The target is the transcriptional coactivator p15 (PC4) C-terminal domain-containing protein from Pancrustacea.

Target sequence: MPCQGLERNPPAEKKAKMADRTNDKEPTWVLQGKKLLKVREFKGKVYVDIREFYEKNGELLPGKKGISLTPEQWRKLLSVGEEVNETVSSMC

Starting nanobody, numbered sequentially rather than by an antibody scheme: QVQLQESGGGLVQPGGSLRLSCAASGFTFGVLTESWVRQAPGEGREWVSDIDVRFGFKFYADSVKGRFTIARDNVKNTLYLLMDSLKSDDTAVYYCARYALERAGGGTSVKLHWGQGTQVTVSS

Backbone model:
């Protein structure tokens, strides 16, 4: 009942993809609210971090809920993305 | 310092339309996302819509999808929310918010700036 319409209507407008020139260390995307996706480096290795942040004095700081994925794990996630999306839509 | 100011709220009948604006002043460095969030009396803040400023992707809460449209004018540095088919449940103070990159000490952090809010009242 509550899921109808949302999963089937992603944002209609797309712009040409642009390089992120404003974040030179940890490129960041906002998923929704305080759930952020960051690409970061730790000890010479790259991770995709998906995590809930909390607000303190206007600054968003990482919280305890989240996951760091290796590039291989991230690519596996992308490879199943269409099938997962179809499954989500079928359950709404 | 970034300052956000909403405008365009008011009293409207059910089924009516409003356009909210959020004008940003001050220098902006590394804007990631801009959002509309609303707060009805006695309730917590409810996310309404996002626009990814770098890539233009737009996202909406279920409760407003199909009725509200988020848009941004990069030249005027102004965020908009076009609200159609308004219902009494849309009554709230509407805030704009901006996720911006800022340099802090030894790194870069995301800072969340809030506007002052504009009242939208949907009543017959």
């Amino acid at each position: 009942m509550p899921c109808q319409g949302l999963e089937r209507n992603p944002p209609a407008e797309k712009k040409a993809k642009m390089a992120d020139r404003t974040n030179d260390k940890e490129p960041t995307w906002v998923l929704q609210g305080k759930k952020l996706l960051k690409v970061r480096e730790f000890k010479g290795k790259v991770y995709v971090d998906i995590r809930e942040f909390y607000e303190k004095n206007g600054e968003l700081l990482p919280g305890k809920k989240g996951i760091s994925l290796t590039p291989e794990q991230w690519r596996k996630l992308l490879s199943v993305g269409e099938e997962v999306n179809e499954t989500v839509s079928s359950m709404c | 310092q970034v300052q956000l100011q909403e405008s365009g709220g008011g009293l409207v009948q059910p089924g009516g339309s409003l356009r909210l604006s959020c004008a940003a002043s001050g220098f902006t460095f590394g804007v990631l996302t801009e959002s509309w969030v609303r707060q009805a009396p006695g309730e917590g803040r409810e996310w309404v819509s996002d626009i990814d400023v770098r890539f233009g992707f737009k996202f909406y809460a279920d409760s407003v999808k199909g009725r509200f449209t988020i848009a941004r004018d990069n030249v005027k540095n102004t965020l908009y929310l076009l609200m159609d088919s308004l219902k009494s449940d849309d009554t709230a103070v509407y805030y704009c918010a901006r996720y911006a990159l800022e340099r802090a000490g030894g790194g870069t952090s995301v800072k969340l700036h809030w506007g002052q809010g504009t009242q939208v009242t949907v009543s017959s």

All structures and binding outcomes described here are a model's computed predictions, not measurements.

## G107R in CDR3

The model predicts that G107R strengthens the interface with the target. The binder's Gly107 has no lasting contact, whereas arginine forms a salt bridge with the target's Glu59. Pairing with this acidic side chain plausibly explains the gain, although the binder's Lys65 also comes to rest against the target's Glu7. The variant becomes the current lead.

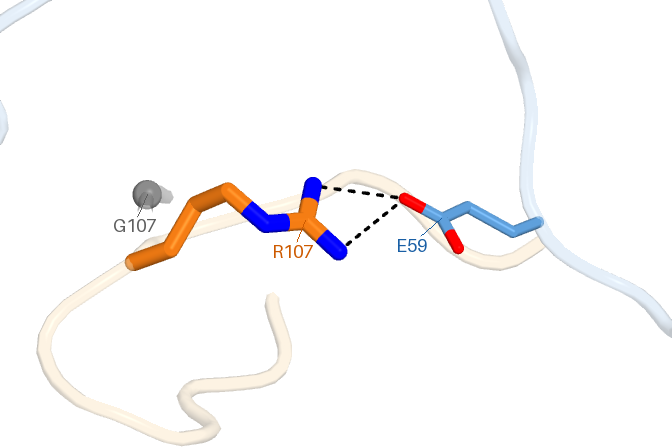
G107R beside target Glu59, with the old side chain in gray, the new one in orange and target residues in blue. Here and below, any dashes link polar atoms that lie close in one sampled model; a bond that most other predictions lack is treated as absent in the text.

## T33Q in CDR1

What T33Q produces is essentially unaltered predicted binding. Glutamine keeps threonine's contact with target Val30 and adds a hydrogen bond to the backbone of target Gly33. The pose shifts, however, and among other changes binder Phe59 replaces Trp47 against target Gln32, while binder Arg54 loses its hydrogen bond to target Thr28. The gains and losses may cancel, and Thr33 stays.

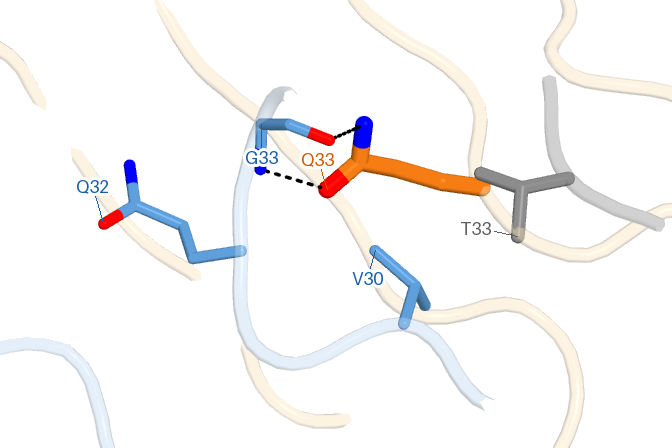
T33Q with target Val30, Gln32 and Gly33.

## L112D in CDR3

For the L112D variant, we would expect binding to be far weaker than the current lead's. Binder Leu112 lies against target Leu60 and shares a backbone hydrogen bond with target Gly58. With aspartate, the model cannot place the binder reliably. A short, charged side chain is probably a poor partner for nonpolar Leu60, and the mutation is dropped.

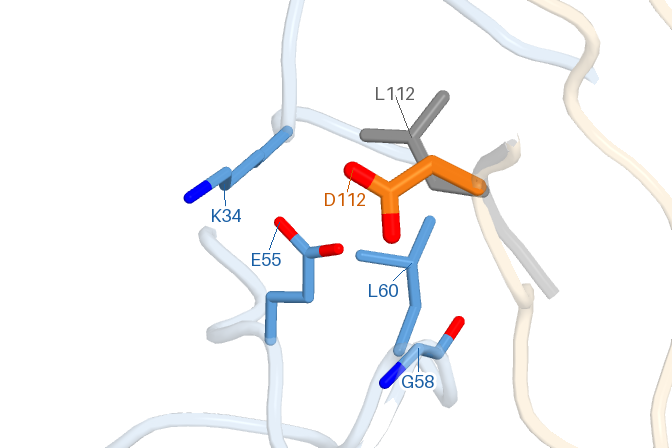
L112D laid onto the earlier design's pose, with target Lys34, Glu55, Gly58 and Leu60.

## Y99K in CDR3

According to the model, Y99K greatly weakens the interface. Binder Tyr99 sits against the target's Val30, Gly33 and Leu60 and hydrogen-bonds to the Gly33 backbone, while the lysine variant has no dependable bound arrangement. The likely difficulty is placing a charge against valine and leucine, which cannot compensate for the water it must shed. The current lead is unchanged.

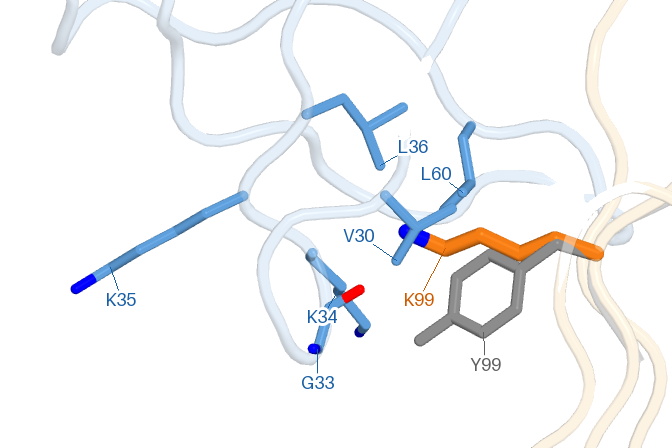
Y99K laid onto the earlier design's pose, with target Val30, Gly33, Lys34, Lys35, Leu36 and Leu60.

## F55T in CDR2

F55T produces tighter predicted binding. Binder Phe55 only grazes the target's Lys14 and Trp29, and threonine is just as marginal against target Glu13. The pose shifts so that binder Phe59 takes over from Trp47 at target Gln32, and binder Lys65 leaves target Glu7. Removing a bulky ring may let the binder settle more favorably, since threonine itself contributes little contact. F55T joins G107R in the current lead.

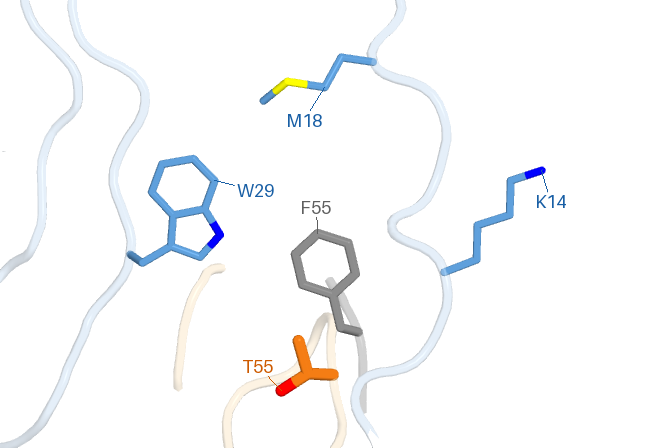
F55T with target Lys14, Met18 and Trp29.

## G106R in CDR3

For G106R, we would expect binding on par with the current lead's. Neither glycine nor arginine engages the target consistently from this position. Although it adjoins binder Arg107, the added charge finds no partner, which suggests that positive charge in this loop is not useful by itself. Gly106 is retained.

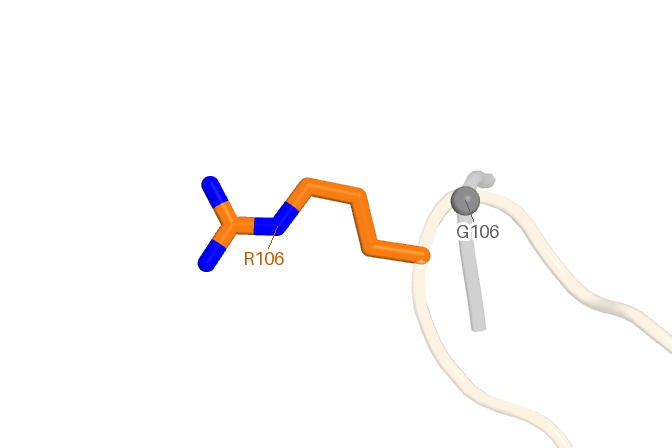
G106R, with no target residue close enough to be drawn.

## V110N in CDR3

The model indicates that V110N severely weakens the interface. Binder Val110 rests on target Thr28, and its backbone hydrogen-bonds to that of target Leu60. The asparagine variant yields no trustworthy complex. Valine is nonpolar and favors the extended conformation needed to pair with a strand, so asparagine may compromise both packing and pairing. Val110 stays.

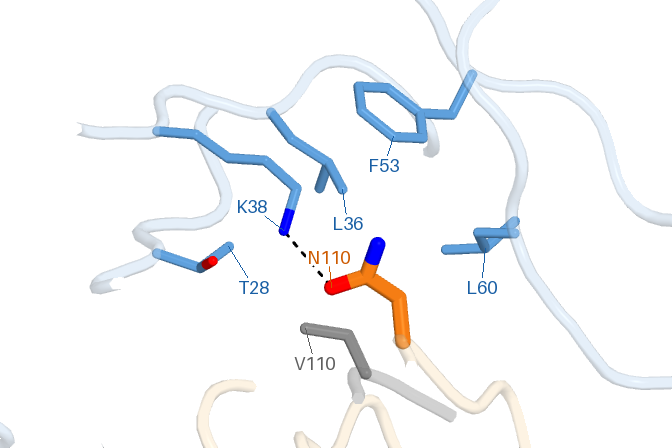
V110N with target Thr28, Leu36, Lys38, Phe53 and Leu60.

## R54F in CDR2

What R54F produces in the model is weaker binding. Binder Arg54 hydrogen-bonds to the backbone of target Thr28 and lies against Trp29, whereas phenylalanine merely brushes the target's Ala19 and Arg21. In the shifted pose, the binder's Val31, Asp52 and Val53 engage the target's Ala19, Arg21 and Met18, respectively. These new contacts apparently fail to replace what arginine supplies, and the mutation is set aside.

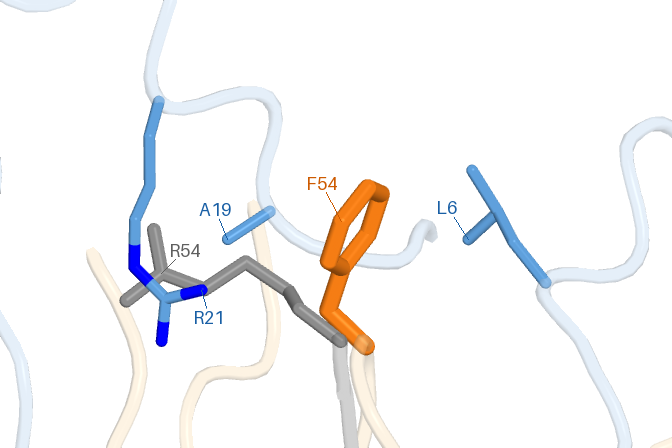
R54F with the old binder laid onto the new pose, showing target Leu6, Ala19 and Arg21.

## L112H in CDR3

We would expect the L112H variant to bind far more weakly than the current lead. Binder Leu112 now touches target Glu55 as well as Leu60, and keeps its backbone bond to Gly58. Histidine leaves the binder's placement uncertain. Its flat, polar ring presumably fits this site less well than a branched hydrocarbon, so leucine is kept.

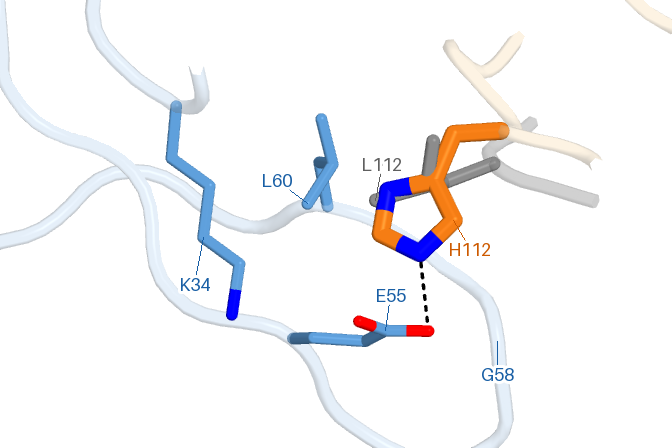
L112H with target Lys34, Glu55, Gly58 and Leu60.

## T55H in CDR2

The model predicts that T55H weakens the interface. Threonine's faint contact with target Glu13 gives way to an equally faint one between histidine and target Trp29. Binder Trp47 moves from target Gly33 back to Gln32, which binder Phe59 leaves. This partly reverses the rearrangement seen with F55T and suggests that position 55 suits a small residue better than a ring. Thr55 remains.

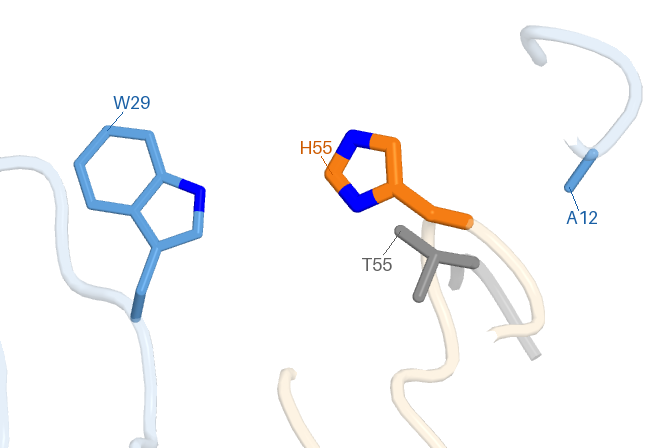
T55H with target Ala12 and Trp29.

## S109T in CDR3

S109T leaves predicted binding about where it is. Serine and threonine both lie against target Glu59, and no other contact changes. The extra methyl group seems to be accommodated without adding anything useful, and the current lead keeps Ser109.

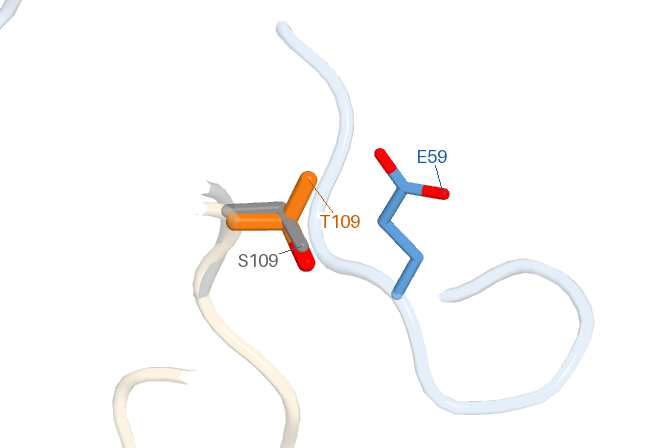
S109T with target Glu59.

## T33I in CDR1

For the T33I variant, expected binding is far weaker than the current lead's. Isoleucine meets target Val30 just as threonine does. Elsewhere, binder Trp47 trades target Gly33 for Gln32, and binder Phe59 loses its contact with Gln32. Since glutamine is tolerated here, a polar group may matter, but the contacts do not explain so large a loss. Thr33 is retained.

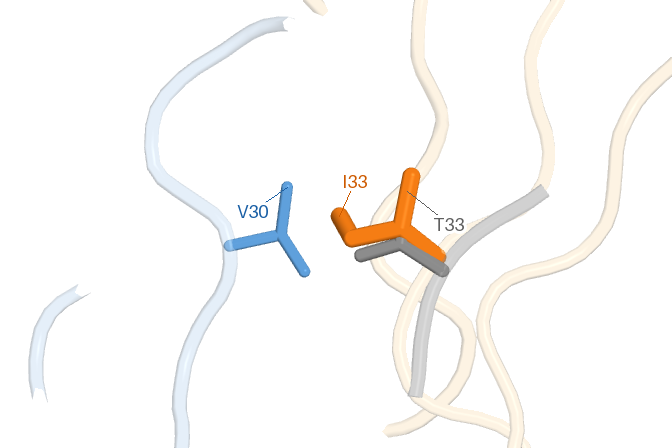
T33I with target Val30.

## L112N in CDR3

In the model, L112N sharply weakens the interface. Leucine fits against the target's Glu55 and Leu60 and bonds through its backbone to Gly58, but no reliable complex emerges with asparagine. Because asparagine is neutral, charge alone is unlikely to explain the earlier aspartate result, and loss of leucine's nonpolar shape is the more probable common cause. The variant is discarded.

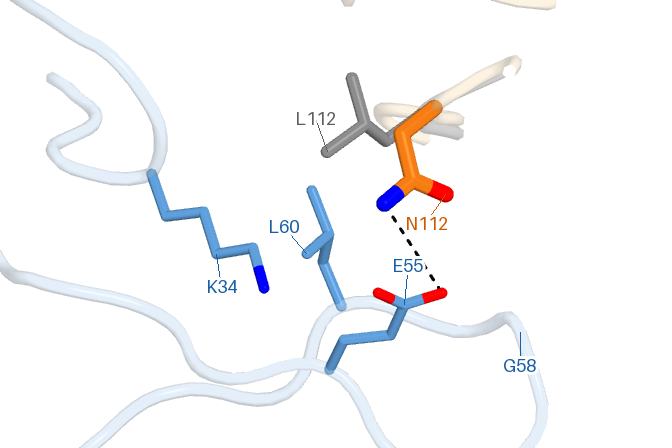
L112N with target Lys34, Glu55, Gly58 and Leu60.

## Y99I in CDR3

What Y99I produces is tighter predicted binding. Isoleucine preserves tyrosine's packing against target Val30 and Leu60 but gives up its contact and hydrogen bond with Gly33. Binder Asp50 now hydrogen-bonds to that Gly33 backbone and to target Gln32. Meanwhile, binder Arg107 loses its salt bridge to target Glu59, and binder Val110 and Lys111 lose contact with target Thr28 and Gly58, respectively.

Taken with Y99K, this suggests that position 99 chiefly needs a hydrophobic side chain, and that a compact one may let Asp50 reach the target. Y99I is carried into the current lead.

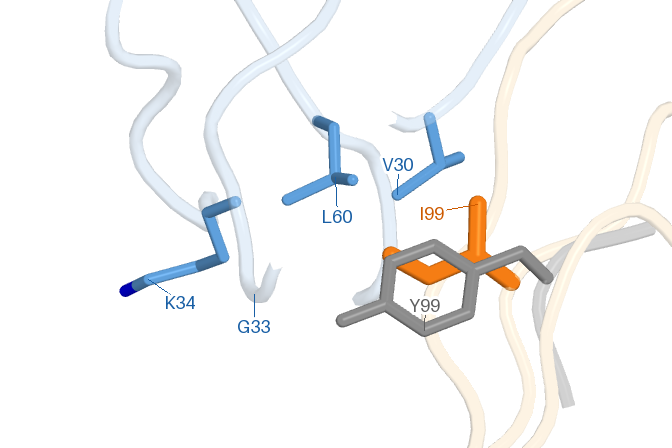
Y99I with target Val30, Gly33, Lys34 and Leu60.

## F57R in CDR2

For F57R, we would expect weaker binding than the current lead's. Binder Phe57 lies against target Asn9, whereas arginine finds no stable contact, and the neighboring binder Lys58 loses its backbone hydrogen bond to Asn9. The flat ring may steady this target loop in a way that a flexible, charged chain cannot. Phe57 stays.

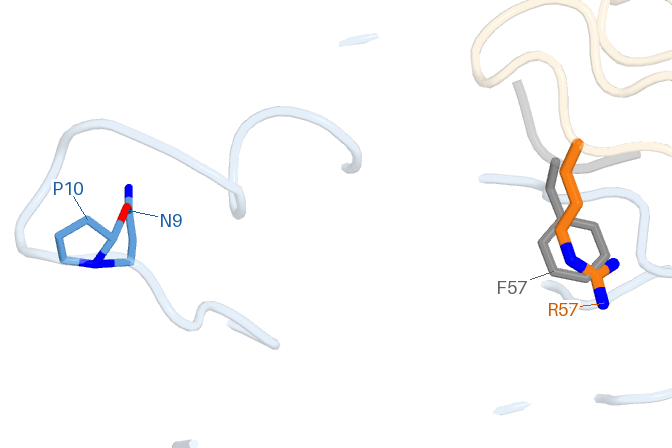
F57R with target Asn9 and Pro10.

## L112Y in CDR3

The model finds that L112Y greatly weakens the interface. Tyrosine retains leucine's contacts with target Glu55 and Leu60 and the backbone bond to Gly58. However, binder Trp47 moves from target Gly33 and Lys34 to Gln32, and binder Asp50 loses its hydrogen bond to Gln32. The local contacts do not account for the loss, though the larger ring may disturb the fit farther away. Leucine is kept.

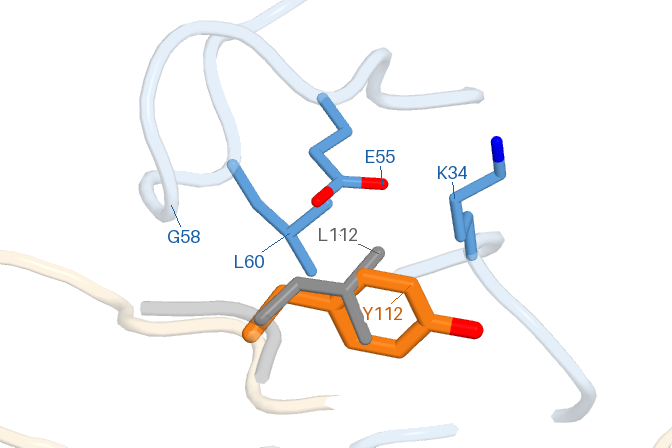
L112Y with target Lys34, Glu55, Gly58 and Leu60.

## D50L in CDR2

D50L produces weaker computed binding. Binder Asp50 hydrogen-bonds to target Gln32 and the Gly33 backbone, while leucine can only lean against Gln32. Binder Arg54 regains its bond to the backbone of target Thr28, apparently without making up the difference. This part of the target seems to favor a hydrogen-bond acceptor, and Asp50 is retained.

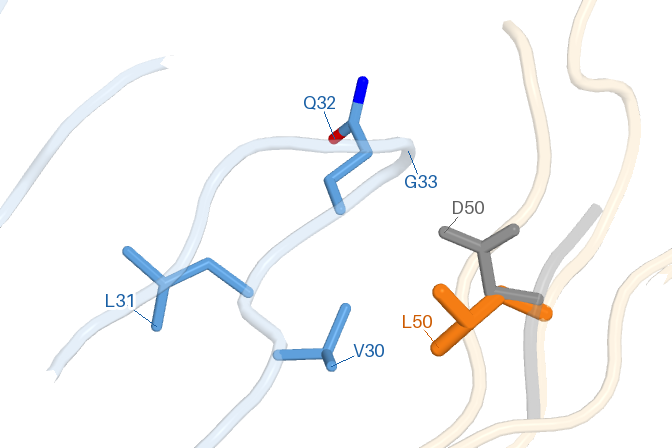
D50L with target Val30, Leu31, Gln32 and Gly33.

## F57S in CDR2

We would expect the F57S variant to bind more weakly than the current lead. Serine gives up phenylalanine's contact with target Asn9 and only skims Glu7, and the backbone bond from binder Lys58 to Asn9 again disappears. That a small residue and a long one lose the same contacts points to the ring's packing surface as the useful feature. The mutation is not adopted.

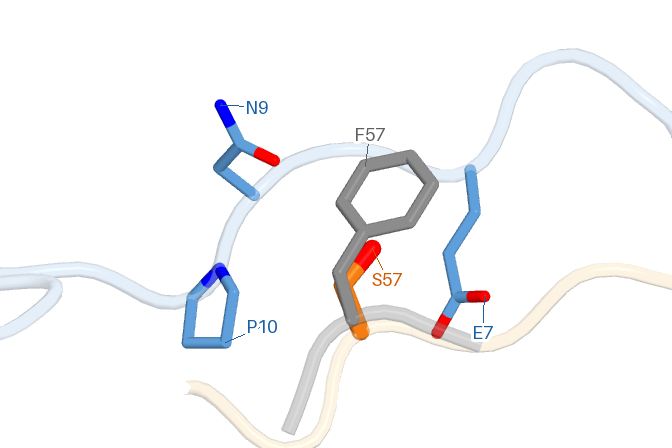
F57S with target Glu7, Asn9 and Pro10.

## The final design and the target's preferences

The best design in the series carries F55T, Y99I and G107R. Its interface is modelled with confidence, and its predicted binding is far stronger than that of the starting nanobody.

Final sequence: QVQLQESGGGLVQPGGSLRLSCAASGFTFGVLTESWVRQAPGEGREWVSDIDVRTGFKFYADSVKGRFTIARDNVKNTLYLLMDSLKSDDTAVYYCARIALERAGGRTSVKLHWGQGTQVTVSS

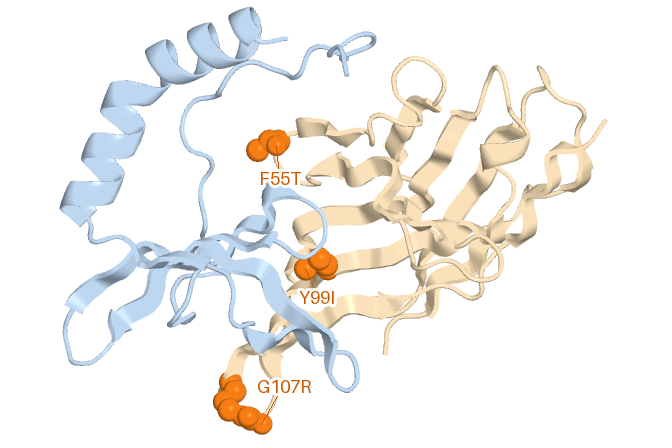
The final complex, with the target in pale blue, the binder in pale orange and the side chains that differ from the start as orange spheres.

The predictions favor a binder whose CDR3 pairs its backbone with the target's Gly58 and Leu60 and gathers aliphatic side chains around Leu60 and Val30. Binder positions 99, 110 and 112 appear to carry this core. Isoleucine is preferred to tyrosine at 99, valine to asparagine at 110, and leucine to every replacement tried at 112. Charged or strongly polar substitutions in this core are best avoided, as is a larger ring at 112.

Around the core, the predictions favor a hydrogen-bond acceptor at binder position 50 for target Gln32 and Gly33, an aromatic ring at 57 for target Asn9, and a small residue rather than a ring at 55. Binder position 33, beside target Val30, accepts threonine or glutamine but not isoleucine. Arginine is preferred to phenylalanine at 54 and to glycine at 107, though both comparisons precede Y99I. In the final complex, Arg107 lacks its salt bridge and Arg54 lies near the like charge of target Arg21, so their value there is less certain. Neither added charge at binder position 106 nor an extra methyl group at 109 offers a predicted benefit.